The binder, a 124-residue nanobody, covers a surface of helices, strands and loops on its target, a DUF930 domain-containing protein from Hyphomicrobiales. All structures and outcomes described here are computed, and none comes from an experiment.

Target sequence: MRRLACALALLLSSAPCSAADAGLAASLRRLEPETRFHQLCDIETMRRIQEEGGPLKPDRMVMDAIRPATATGDTLSGSGAAIRSGGKWYRLAFSCRATGDRMRVLALTYRVGAAIPQKDWESYGLWR

Starting binder sequence: QVQLQESGGGLVQAGGSLRLSCATSTHLPPDMNYAWFRQAPGKEREFVAVLRPRRPRTDYANSVKNRFTISRDNAKNTVYLQMNSLKPEDTAVYYCAAGPGGLLLLGGWPKSNWGQGTQVTVSS

Numbering runs sequentially along each chain, without an antibody scheme. Initially, the binder's CDR3 loop lies against target helix residues Leu24, Ser27, Gln39 and Met46, while its CDR2 arginines reach the target's Glu34, Asp64–Pro68 loop and Ser123–Tyr124. The binder's CDR1 touches target Trp127, and its framework meets target Arg30–Glu32. Each round edits the parent sequence, the best design so far, and is compared with it.

Round 1 combines R57Y in CDR2 with L105H in CDR3, and predicted affinity falls sharply. In the parent sequence, Arg57 forms a salt bridge with target Glu34, while Leu105 rests against target Ser27 and Gln39. Tyrosine removes the charge and histidine adds polarity, but the variant cannot be placed reliably, and either edit could be responsible.

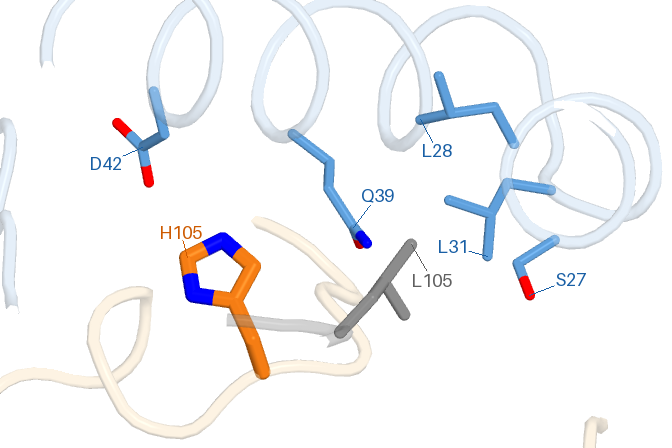
L105H is shown with the old side chain in gray, the new one in orange, and target residues including Ser27, Gln39 and Asp42 in blue. Each close-up shows one of several predicted models, with close polar atoms joined by dashes; the text counts only contacts that most of the models share.

In round 2, the CDR2 pair R54L and R57Q is predicted to be severely damaging. Binder Arg54 hydrogen-bonds to the backbone of target Ala65, Ser123 and Tyr124, which a leucine side chain cannot do, and glutamine cannot replace the salt bridge of Arg57. No dependable binding geometry emerges.

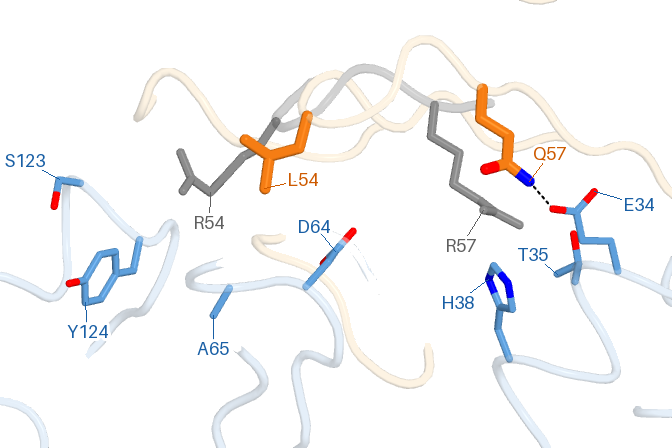
R54L and R57Q are shown with target Glu34, His38, Ala65, Ser123 and Tyr124.

Round 3 makes R54T alone, and predicted affinity falls steeply. The binder's placement is again uncertain. Threonine can donate a hydrogen bond, but is probably too short to reach the target backbone that arginine engages.

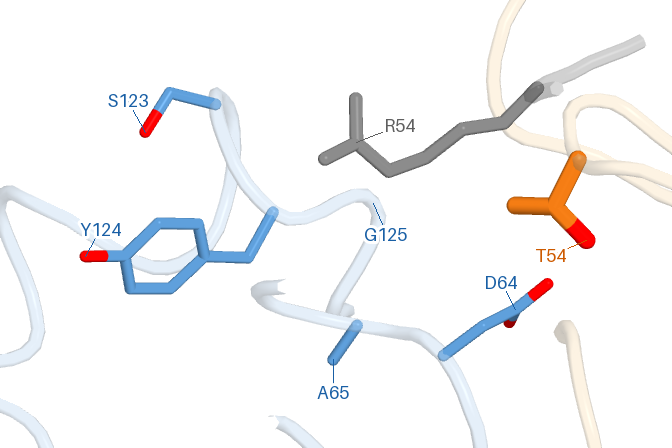
R54T, laid onto the earlier design's pose, is shown with target Ala65, Ser123 and Tyr124.

R57K, in round 4, is predicted to be highly damaging and yields no trustworthy model of the complex. Lysine keeps the positive charge facing target Glu34, so charge alone appears insufficient. The reach or flat guanidinium group of arginine may matter.

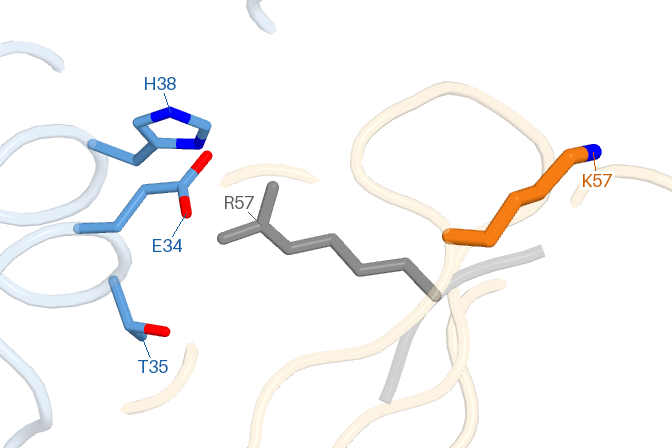
R57K is shown with target Glu34, Thr35 and His38.

Round 5 introduces R55P in CDR2, and predicted affinity falls far below that of the parent sequence. Arg55 hydrogen-bonds to the backbone of target Asp64, Ala65 and Ile66 and lies against Arg67 and Pro68. Proline offers no donors and constrains the binder's loop, either of which could explain why no settled pose is found.

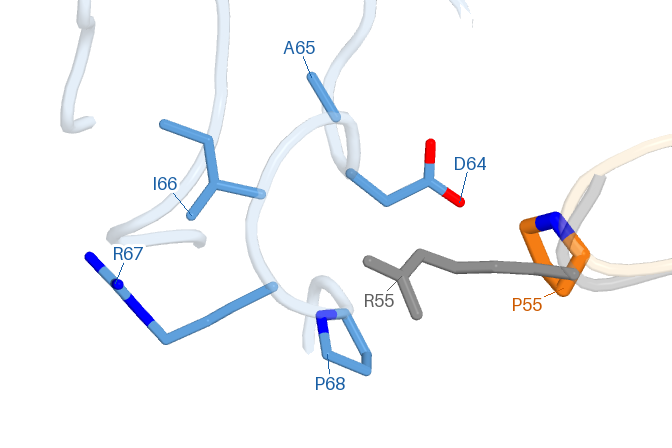
R55P, laid onto the earlier design's pose, is shown with the target loop from Asp64 to Pro68.

With G101P and L106F, both in CDR3, predicted affinity rises sharply in round 6. Binder Gly101 only grazes the target, whereas Pro101 sits against target Leu126 and Trp127 and makes a backbone hydrogen bond to Arg60. Binder Leu106 reaches target Leu24, and the larger Phe106 extends to Ser27, Leu28, Leu31 and Ile43 as well. Fuller burial of these mostly nonpolar patches plausibly outweighs the loss of salt bridges from binder Glu46 and Arg57, though neither edit is isolated. Both enter the parent sequence.

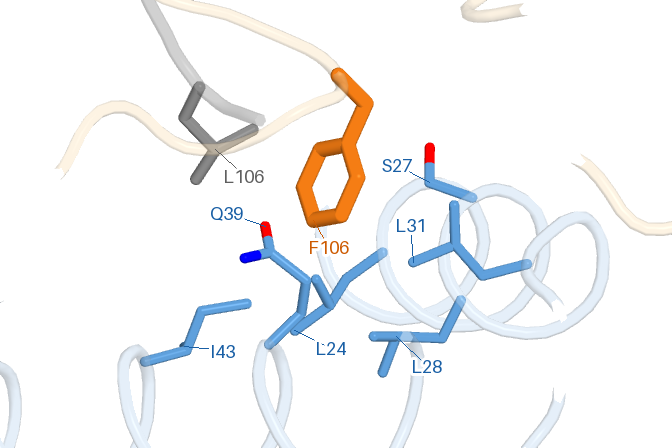
L106F, with the old binder laid onto the new pose, is shown with target Leu24, Leu28, Leu31 and Ile43.

Round 7 pairs R54K with the CDR3 edit K111E, and the combination is predicted to be advantageous. Lys54 gives up arginine's hydrogen bonds to the target backbone and instead touches target Gly125. Binder Lys111 has no stable contact, but Glu111 forms salt bridges with target Arg60 and Arg84, despite the like charge of target Asp59 nearby. Binder Arg52 also gains a salt bridge to target Asp64. The new charge pairs may explain the gain, and both edits are carried forward.

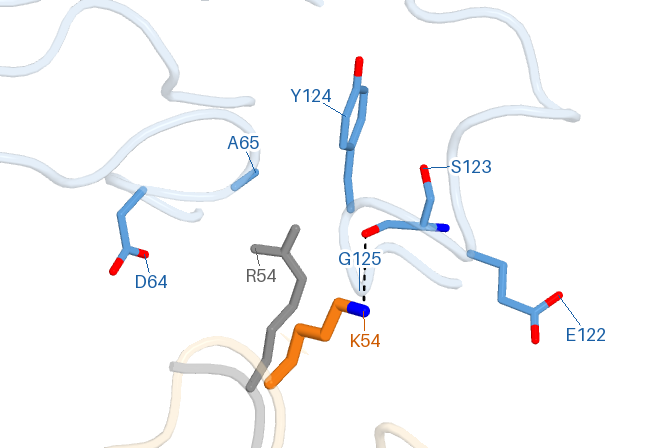
R54K is shown with target Ala65, Ser123, Tyr124 and Gly125.

In round 8, R57T and the CDR3 edit P100V together make predicted affinity fall markedly. In the current parent sequence, Arg57 hydrogen-bonds to target His38, whereas the short Thr57 merely brushes Glu34. Val100 trades proline's contact with target Arg60 for Trp89, Leu126 and Trp127, and binder Asp31 and Lys54 leave target Gly125. The result fits a need for arginine at position 57, although the valine may contribute.

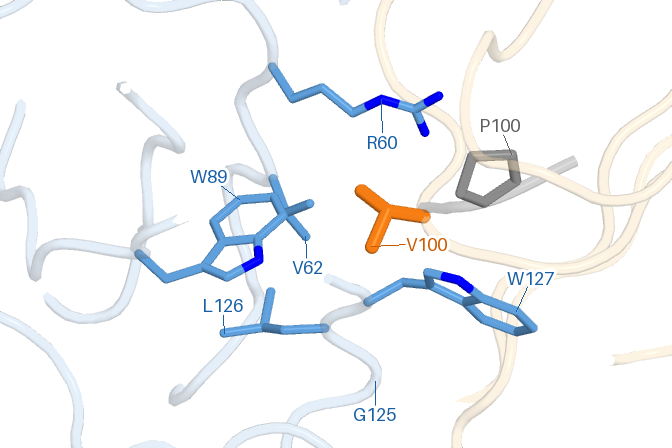
P100V is shown with target Arg60, Trp89, Leu126 and Trp127.

Round 9 tests G108D in CDR3, which is predicted to be damaging. Neither residue makes a lasting contact with the target, so direct interactions do not explain the result. Binder Pro29, Lys54 and Pro101 each lose a contact with target Gly125–Trp127, hinting that the glycine supports the loop's shape.

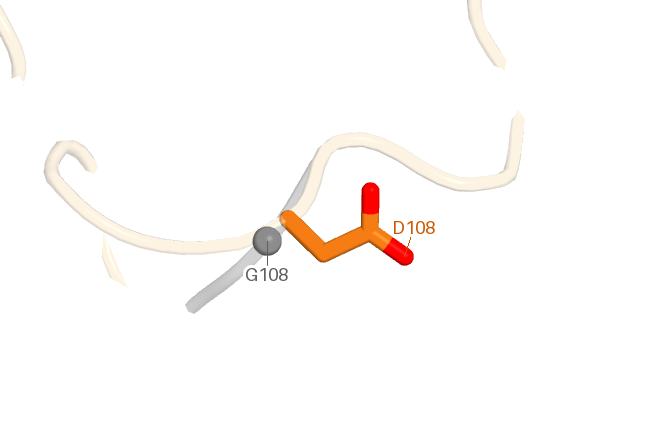
G108D is shown with no target residue close enough to be drawn.

Predicted affinity falls heavily with K54T and F106T in round 10. Thr54 loses lysine's contact with target Gly125. Thr106 still meets target Ser27 and Leu28 but no longer covers Leu24, Leu31 or Ile43, and the salt bridge from binder Arg52 disappears. Threonine seems too small at both sites, though their shares cannot be separated.

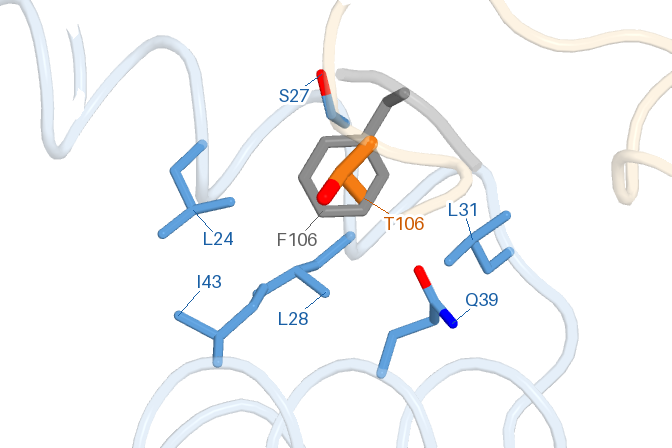
F106T is shown with target Leu24, Ser27, Leu28, Leu31 and Ile43.

Round 11 brings P101L and L105T, a pair predicted to be strongly damaging. Leu101 leaves target Leu126 and Trp127 and only skims Arg60–Val62. Thr105 touches target Ser27 but loses the contact and backbone hydrogen bond with Gln39. The binder as a whole shifts, suggesting that one or both of the replaced residues help seat CDR3.

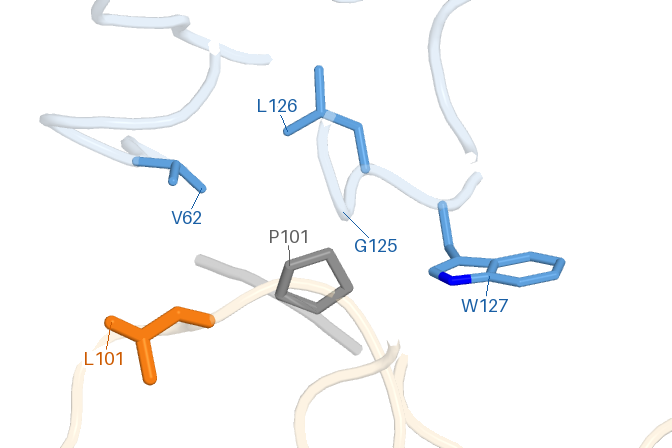
P101L is shown with target Val62, Gly125, Leu126 and Trp127.

In round 12, D31V in CDR1 makes predicted affinity rise. Binder Asp31 contacts only target Gly125, while Val31 also lies against Glu122 and Trp127, and binder Pro101 gains contact with Gly125. Valine probably suits the tryptophan ring better and removes a negative charge near the glutamate. The edit joins the parent sequence.

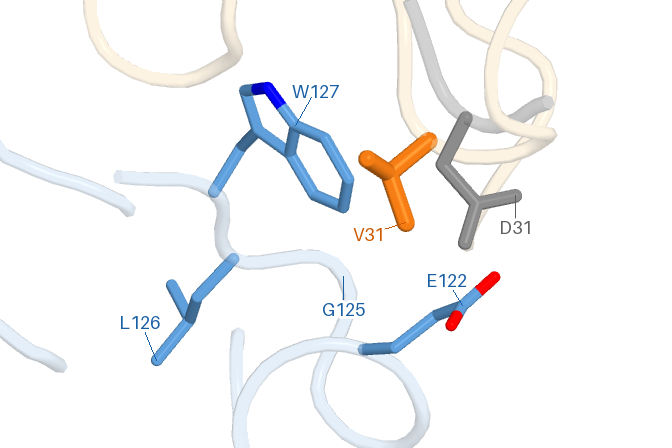
D31V is shown with target Glu122, Gly125, Leu126 and Trp127.

The CDR3 edit G102R, in round 13, is predicted to be very damaging. Gly102 forms a backbone-to-backbone hydrogen bond with Met61 in a target strand. With arginine the complex cannot be modelled with confidence, probably because such a close approach leaves no room for a large side chain.

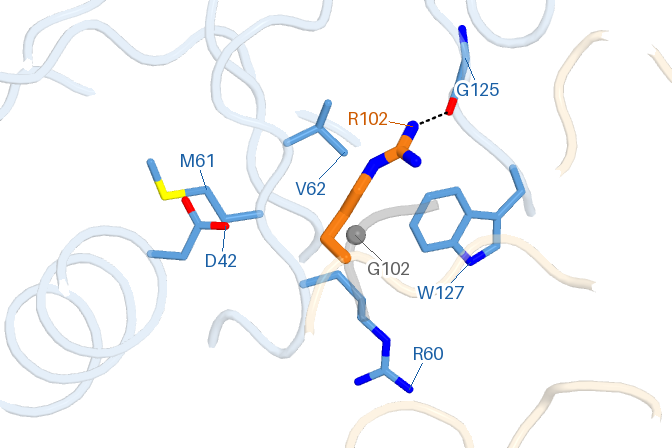
G102R is shown with target Asp42, Arg60, Met61 and Val62.

Round 14 makes L103E in CDR3, and predicted affinity falls substantially. Leu103 lies against target Arg60, but glutamate hardly reaches it and forms no salt bridge despite its opposite charge. Binder Gly102 loses its bond to target Met61, and binder Arg52 its salt bridge. This position appears to favor nonpolar contact over charge pairing.

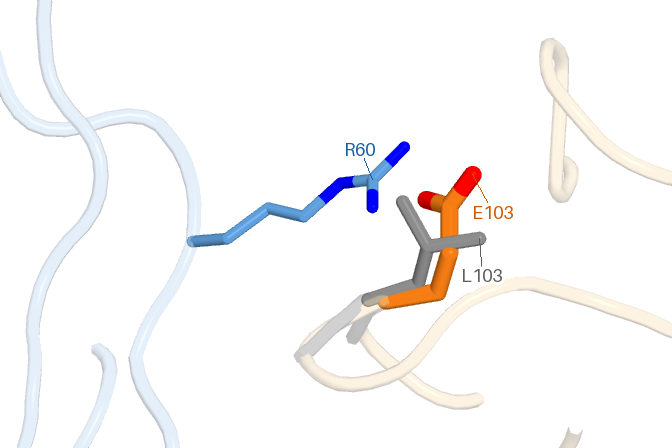
L103E is shown with target Arg60.

R55L and G102Y, combined in round 15, are predicted to be severely damaging. Leu55 stays against target Asp64 but cannot make arginine's hydrogen bonds to the backbone of Asp64 and Ile66. Tyr102 loses the bond to target Met61, and binder Pro29 and Val31 leave target Trp127. Both edits remove hydrogen bonds, and either could drive the decline.

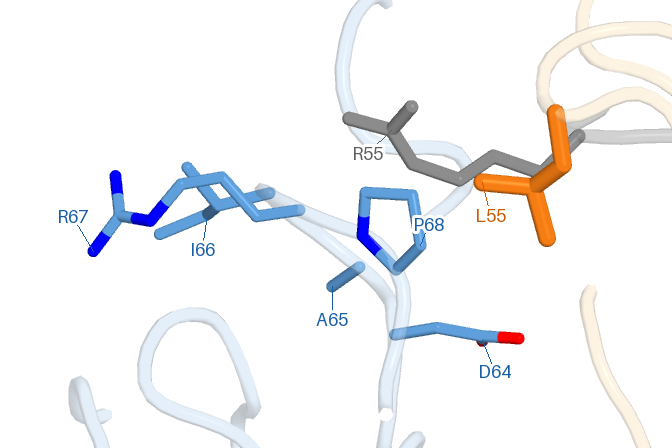
R55L is shown with the target loop from Asp64 to Pro68.

The best design overall comes from round 12 and carries D31V, R54K, G101P, L106F and K111E. Its predicted affinity is far above that of the starting binder, and its interface is modelled with confidence.

Final binder sequence: QVQLQESGGGLVQAGGSLRLSCATSTHLPPVMNYAWFRQAPGKEREFVAVLRPKRPRTDYANSVKNRFTISRDNAKNTVYLQMNSLKPEDTAVYYCAAGPPGLLLFGGWPESNWGQGTQVTVSS

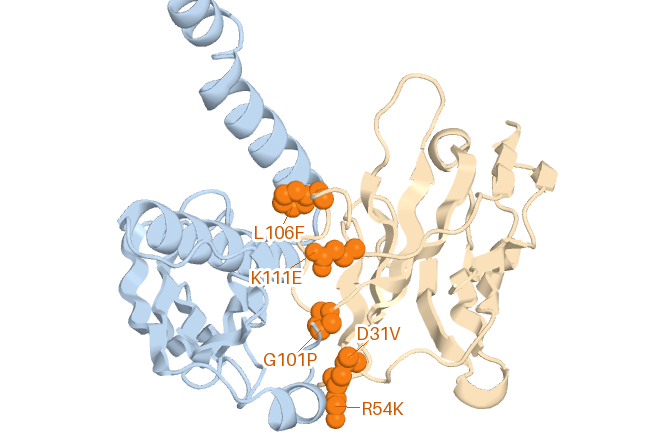
The whole final complex is shown with the target in pale blue, the binder in pale orange and the side chains that differ from the start as orange spheres.

For this target, the predictions favor nonpolar cover on two patches. Binder Phe106, alongside Leu104 and Leu105, covers the helical surface around target Leu24, Leu28, Leu31 and Ile43, while binder Pro29, Val31, Pro100 and Pro101 gather around target Trp127. Between these patches, binder Gly102 bonds to the target's Met61 backbone and Leu103 lies against Arg60.

The favored polar contacts come from binder Arg55 at the target's Asp64–Ile66 backbone, Arg57 at Glu34 and His38, Arg52 at Asp64, and Glu111 at Arg60 and Arg84, with a long, basic side chain at binder position 54. Support for Pro101, Phe106 and Glu111 rests on paired edits. The predictions argue against replacing binder Arg55 or Arg57, shortening residue 54, adding bulk at 102, or placing acidic residues at 31, 103 or 108.